User: What surface does this minibinder cover on its target, bacteriohemerythrin from Methylococcaceae?

Target: MRFDWDQKYEIGNELIDKEHQVFVELIRNVAYSIEDDAESDYIVRLLTEVEKYAEFHFLSEENIMISCRYPERERHRQLHLQLSRRLRDHIEAYQRGESEAVAVLEFLMDWFAQHTVREDLRLAEHIGRLNAHGSA

Starting binder: SKLASVLFNILFRFFDFFAQNEDDVEYFFKLFREYGFFDLLDDYANGKISPREFLREFIDFFLYFIRKIARYRREQARQ

Folding the sequences together gives this model.
């Protein structure tokens, strides 16, 4: 029972942890390109890569929420949609010369930190309640 | 640099947002010490590591810090 309970948490956490590691690497590449004074078109390509990976990551989280019947899934999905719109707006403002690339990086890191801490806690609490009721 | 300044601002906002009492603050500083973050700052300030090395280590620390805070909050919620 405890091994099965830990494996369920580990599988969900392990996949999301791996996705967070990739996300951090993509964010790090944006930061390097800004420090290296890369061309704006290249920086936009890296930001677009982050955007598409975020969409993949959100879908991955939503699949976990479906599999564990997470009751706040629709509210969580709406937060993902709002973030995606905000990220697109930041990228477009950079492309138009209305903001600097570092402002988009600041948004990404701020969002990543808040999302990871908040969402990890809420989802983990739900999974914990399921395991406490003896579900397999 | 401007990028370094932005990163510090992000770290401080995250610290302020999640530290709600003195025990939180003490735990957050313990994480800084355990990781060696202040040694990293000294190395950067004294030119012992490049801006690129500093950026890499800073982002690695940020990930470490976030994951530890998430676990810390989970442990508090079990009380």
């Amino acid at each position: 029972m405890r091994f099965d309970w830990d494996q369920k948490y580990e599988i969900g956490n392990e996949l999301i942890d791996k996705e967070h590691q990739v996300f951090v690497e993509l964010i790090r590449n944006v930061a390097y390109s800004i420090e290296d004074d890369a061309e704006s078109d290249y920086i936009v390509r890296l930001l677009t890569e982050v955007e598409k990976y975020a969409e993949f990551h959100f879908l991955s989280e939503e699949n976990i929420m479906i599999s564990c019947r997470y009751p706040e899934r629709e509210r969580h999905r709406q937060l993902h949609l709002q973030l995606s719109r905000r990220l697109r707006d930041h990228i477009e403002a950079y492309q138009r010369g209305e903001s600097e690339a570092v402002a988009v990086l600041e948004f990404l890191m701020d969002w990543f930190a808040q999302h990871t801490v908040r969402e990890d806690l809420r989802l983990a609490e739900h999974i914990g309640r399921l395991n406490a009721h003896g579900s397999a | 640099s401007k990028l370094a300044s932005v990163l510090f601002n992000i770290l401080f906002r995250f610290f302020d947002f999640f530290a709600q009492n003195e025990d939180d603050v003490e735990y957050f500083f313990k994480l800084f010490r355990e990781y060696g973050f202040f040694d990293l700052l000294d190395d950067y300030a004294n030119g012992k590591i490049s801006p690129r090395e500093f950026l890499r280590e800073f982002i690695d620390f940020f990930l470490y810090f976030i994951r530890k805070i998430a676990r810390y909050r989970r442990e508090q919620a079990r009380q």

Model: It covers a helical face running roughly from target D17 to D36 and from V102 to E125. Nonpolar residues such as V24, M109 and A113 lie among charged ones such as R28, E106 and D110. The binder meets them mainly with its first and fourth helices. All structures and outcomes here come from computation, with nothing measured by experiment. Each mutant carries one binder substitution and is compared with the reference, the best design so far.

User: Does R73I cost us anything in binding to the target?

Model: No, binding is predicted to hold. On the fourth helix, the arginine only grazes target L121, while isoleucine rests against it. That nonpolar pairing apparently adds little, and the starting design remains the reference.

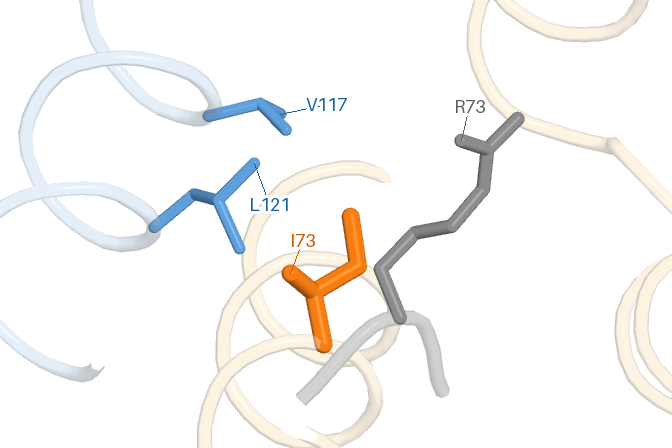
R73I near target V117 and L121, with the old side chain in gray, the new one in orange and target residues in blue. Each close-up shows one of several predicted models, with close polar atoms joined by dashes; the text counts only contacts that most of the models share.

User: Can you tell me whether D60E improves or worsens binding?

Model: Neither; it looks neutral in the predictions. Both acids form a salt bridge from the fourth helix to target R28. The longer glutamate also lies against that arginine but approaches the like charge of target E25, so the effects may cancel. D60 stays.

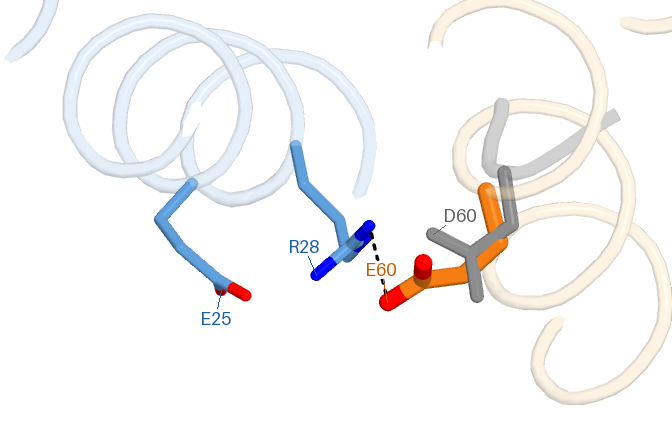
D60E with target E25 and R28.

User: Does the R52N mutant outperform the reference?

Model: No, they are predicted to perform alike. Early in the fourth helix, R52 leans on target Y32 and pairs with D36. Asparagine only brushes those residues and E35, which suggests that the salt bridge is dispensable here. The reference keeps arginine.

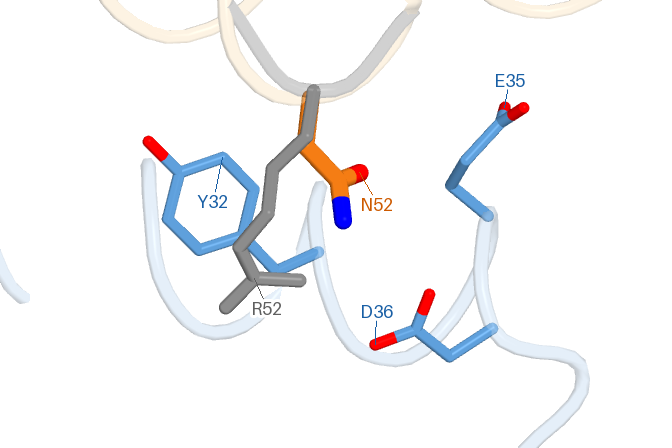
R52N with target Y32, E35 and D36.

User: Is there a binding cost to A77L?

Model: None is predicted. Near the end of the fourth helix, alanine hardly reaches target E125, whereas leucine meets both L121 and E125. Extra contact at this edge seems to matter little, and the substitution is left out.

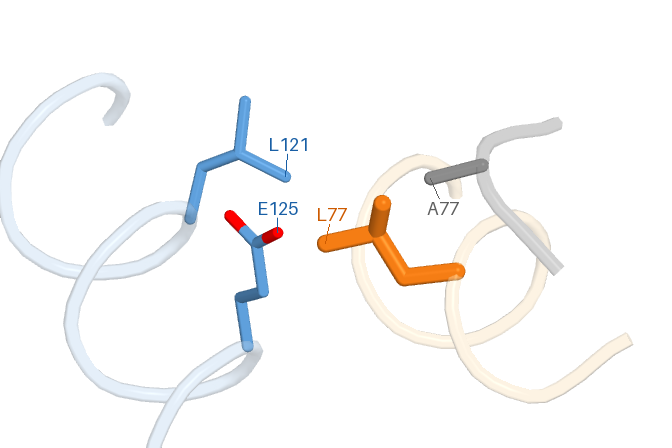
A77L with target L121 and E125.

User: Does I59M improve or worsen binding?

Model: It improves predicted binding by a large margin. On the fourth helix, isoleucine lies against target R28. Methionine keeps that contact and extends to V24, I27 and M109, while binder F14 gains contact with target M109 and D110. The flexible, unbranched side chain probably reaches a nonpolar patch between the target helices that isoleucine cannot. This mutant becomes the reference.

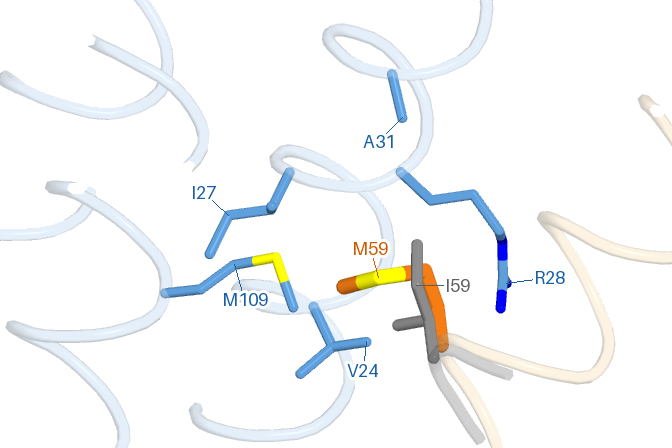
I59M with target V24, I27, R28, A31 and M109.

User: Does I66W outperform this new reference?

Model: No, it is predicted to underperform. From the fourth helix, isoleucine sits on target A113 and T116. Tryptophan adds H20, F112, V117 and a hydrogen bond to T116, but binder F62 loses target F112, and binder F14 loses M109 and D110. The bulky ring may unsettle its neighbors, so I66 stays.

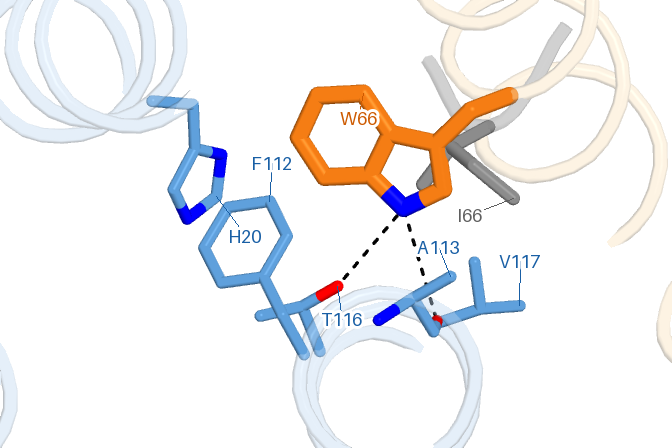
I66W with target H20, F112, A113, T116 and V117.

User: Does F62L cost us any binding?

Model: Yes, the predicted loss is large. Midway along the fourth helix, phenylalanine covers target M109, F112 and A113, while leucine just skims M109. Although it is also hydrophobic, leucine seems too small to fill this space. The substitution is dropped.

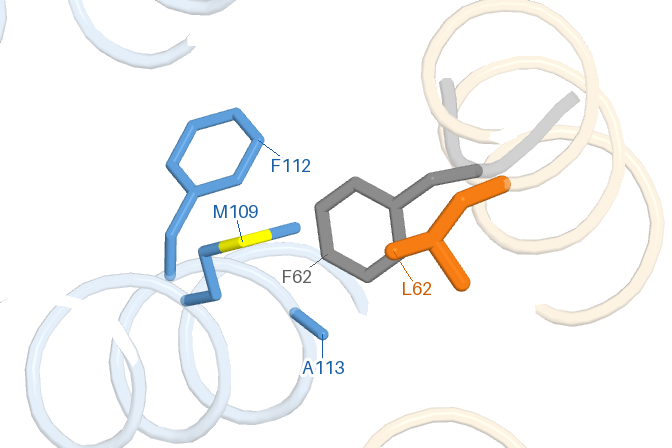
F62L with target M109, F112 and A113.

User: Does R67E help or harm binding?

Model: Neither; the prediction is about even. This fourth-helix arginine touches target D17 and hydrogen-bonds to its backbone. Glutamate brings a like charge near D17 but finds a hydrogen bond to target H20, perhaps in compensation. R67 is retained.

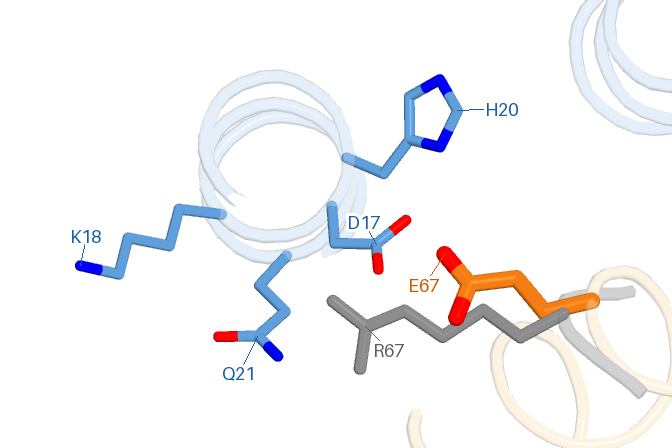
R67E with target D17, K18, H20 and Q21.

User: Does the L3Y mutant beat the reference?

Model: No, it falls far behind in predicted binding. At the start of the first helix, leucine fits against target A31. Tyrosine lies against I34, E35 and V102 instead, and binder L55 loses its contact with target E35. The ring may be too large for the spot beside A31, and L3 stays.

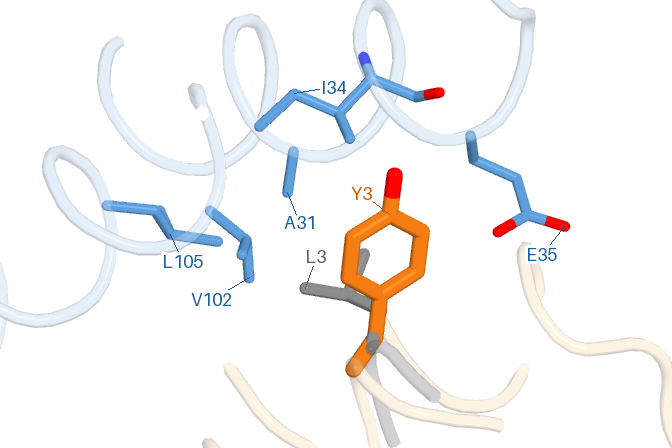
L3Y with target A31, I34, E35, V102 and L105.

User: Do we give up any binding with L7A?

Model: Yes, binding is predicted to weaken. Leucine reaches from the first helix to target M109, whereas alanine makes no lasting contact with the target. A new hydrogen bond from binder N9 to target E106 evidently does not replace that nonpolar cover, so leucine is kept.

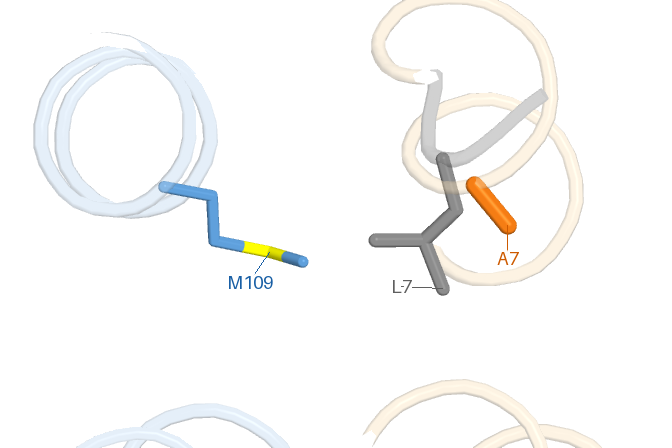
L7A with target M109.

User: Can you tell me whether F14P helps or hurts binding?

Model: It hurts predicted binding badly. The first-helix phenylalanine lies across target M109, D110 and A113. Proline holds none of these, and the binder shifts, with its L3, F62 and L63 also losing contacts. Proline lacks the backbone NH needed for helical hydrogen bonding, so a distorted helix is a plausible cause. It is not carried forward.

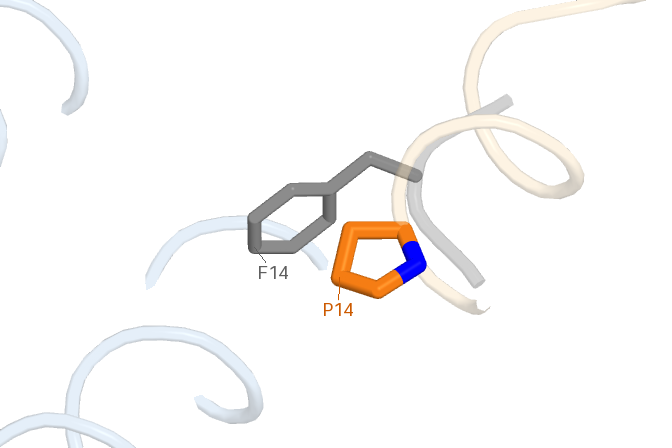
F14P with the old binder overlaid on the new pose and no target residue near enough to draw.

User: Does I69L outperform the reference?

Model: No, their predicted binding is similar. Either side chain reaches from the fourth helix to target V117, suggesting that this contact tolerates a change in branching. I69 remains.

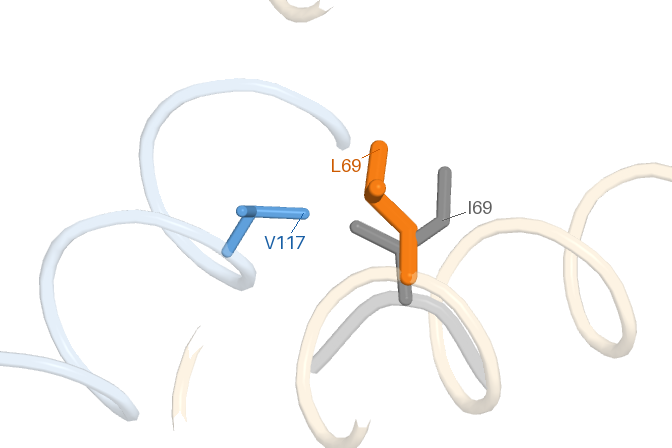
I69L with target V117.

User: Does F62W cost us anything in binding?

Model: No, it is predicted to gain binding. Tryptophan keeps the phenylalanine's contacts with target M109, F112 and A113 and also reaches V24. At the edge, binder K2 gains hydrogen bonds to target I34 and E35. Taken with the leucine result, this suggests that position 62 needs a broad side chain spanning both target helices. The new reference carries I59M and F62W.

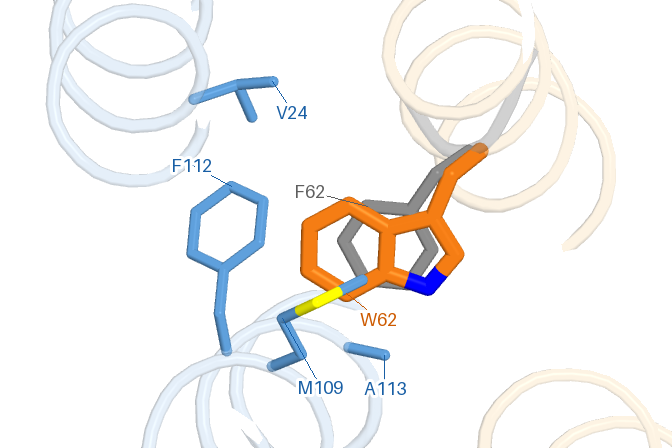
F62W with target V24, M109, F112 and A113.

User: Does R13N improve or worsen binding?

Model: It worsens it in the predictions. From the first helix, arginine forms salt bridges with target E106 and D110. Asparagine offers only a hydrogen bond to D110, and probably lacks both the reach and the charge that this acidic patch favors. R13 stays.

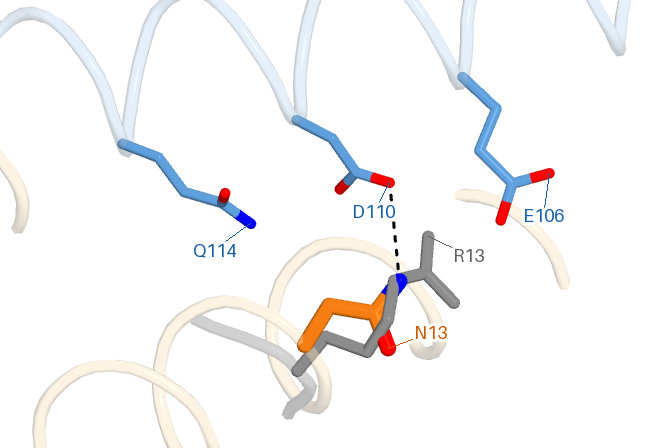
R13N with target E106, D110 and Q114.

User: Does the F14M mutant outperform the reference?

Model: Yes, it is predicted to bind better. In the current reference, F14 touches target A113 and V117, and methionine keeps only A113. Meanwhile binder F17 gains target Q114, and binder W62 trades target A113 for I27. The contacts do not clearly explain the gain, though a flexible side chain that suits a helix may let its neighbors settle. F14M joins the reference.

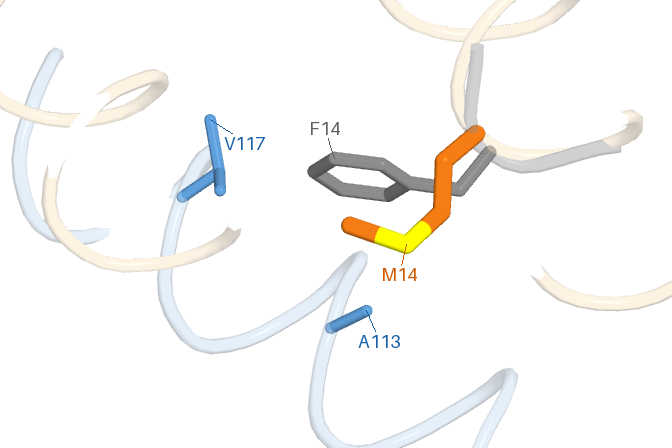
F14M with target A113 and V117.

User: Is any binding lost with R52Y?

Model: Yes, a great deal, according to the prediction. The arginine's contacts with target Y32 and D36 disappear, tyrosine finds no stable partner, and the binder changes position. Since asparagine is tolerated in the starting design, the missing salt bridge alone is an unlikely explanation. The rigid ring may fit poorly, but the contacts leave the cause open. R52 is kept.

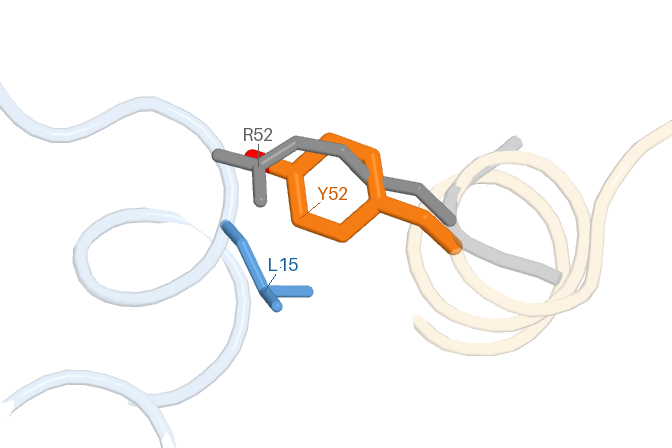
R52Y with the old binder overlaid on the new pose and target L15 drawn.

User: Can you tell me whether L63Y improves or worsens binding to the target?

Model: Neither; it is modelled as neutral. On the fourth helix, leucine meets target Q21 and V24, and tyrosine adds H20 and F112. However, binder W62 loses target I27, and binder R67 loses its hydrogen bond to target D17. These changes may balance, and the reference keeps L63.

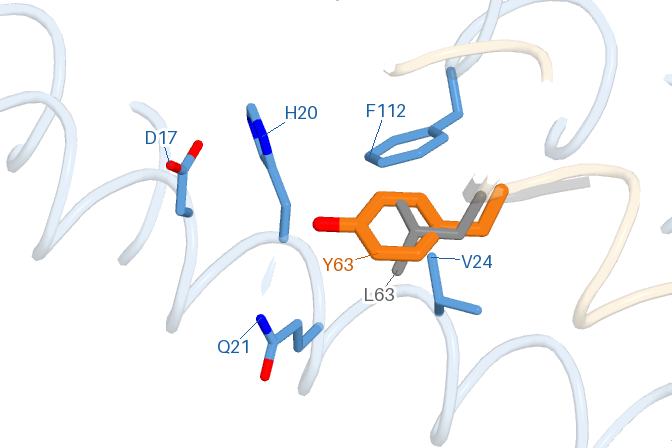
L63Y with target D17, H20, Q21, V24 and F112.

User: Does I10V do better than the reference?

Model: No, the two are expected to bind alike. Valine is shorter but still reaches target E106 and M109 from the first helix, so the extra carbon of isoleucine seems unnecessary. The reference is unchanged.

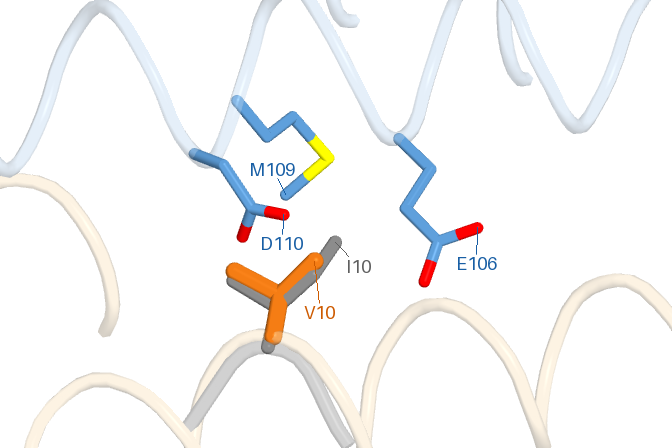
I10V with target E106, M109 and D110.

User: Does R52E cost us any binding?

Model: Yes, predicted binding drops. Glutamate still lies against target Y32 but cannot form the arginine's salt bridge with D36. Because neutral asparagine is tolerated, the likelier problem is a negative charge near the target's acidic E35, D36 and D37. Arginine stays.

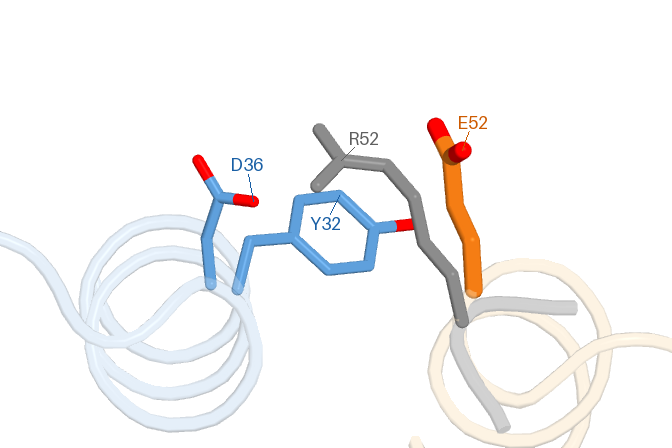
R52E with target Y32 and D36.

User: Which design is best overall?

Model: The one carrying I59M, F62W and F14M. It is predicted to bind far better than the starting design, and its interface is modelled with confidence.

Final binder: SKLASVLFNILFRMFDFFAQNEDDVEYFFKLFREYGFFDLLDDYANGKISPREFLREFMDFWLYFIRKIARYRREQARQ

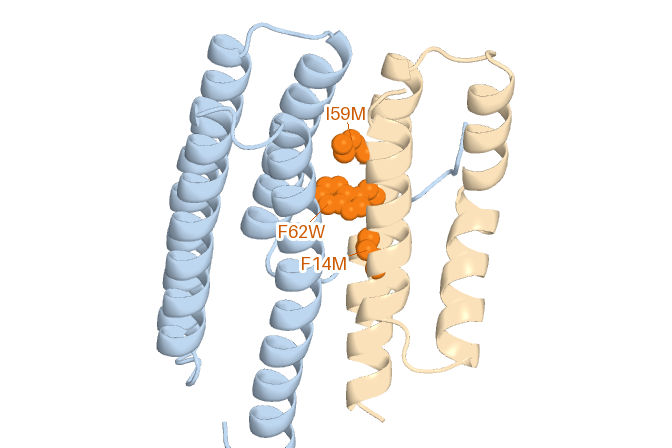
The whole final complex, with the target in pale blue, the binder in pale orange and side chains that differ from the start as orange spheres.

User: What does this target want from a binder?

Model: The predictions favor nonpolar cover of the patch formed by target V24, I27, M109, F112 and A113. On the binder's fourth helix, that means a long, flexible methionine at 59 and a large aromatic at 62, with tryptophan ahead of phenylalanine. On the first helix, they favor leucine at 3 near target A31, leucine at 7 against target M109, and methionine at 14 against target A113.

Around this center, they favor arginine at binder position 13, facing target E106 and D110. Position 52, beside target Y32 and D36, accepts arginine or, at least in the starting design, asparagine. Binder positions 10, 60, 63, 67, 69, 73 and 77 tolerate the substitutions tried without a clear gain.

The predictions argue against shrinking binder residues 7 or 62, removing the positive charge at 13, placing proline at 14 or glutamate at 52, and introducing bulky rings at 3, 52 or 66. Added contact seems to pay most on the central nonpolar patch, provided the side chain fits among its neighbors.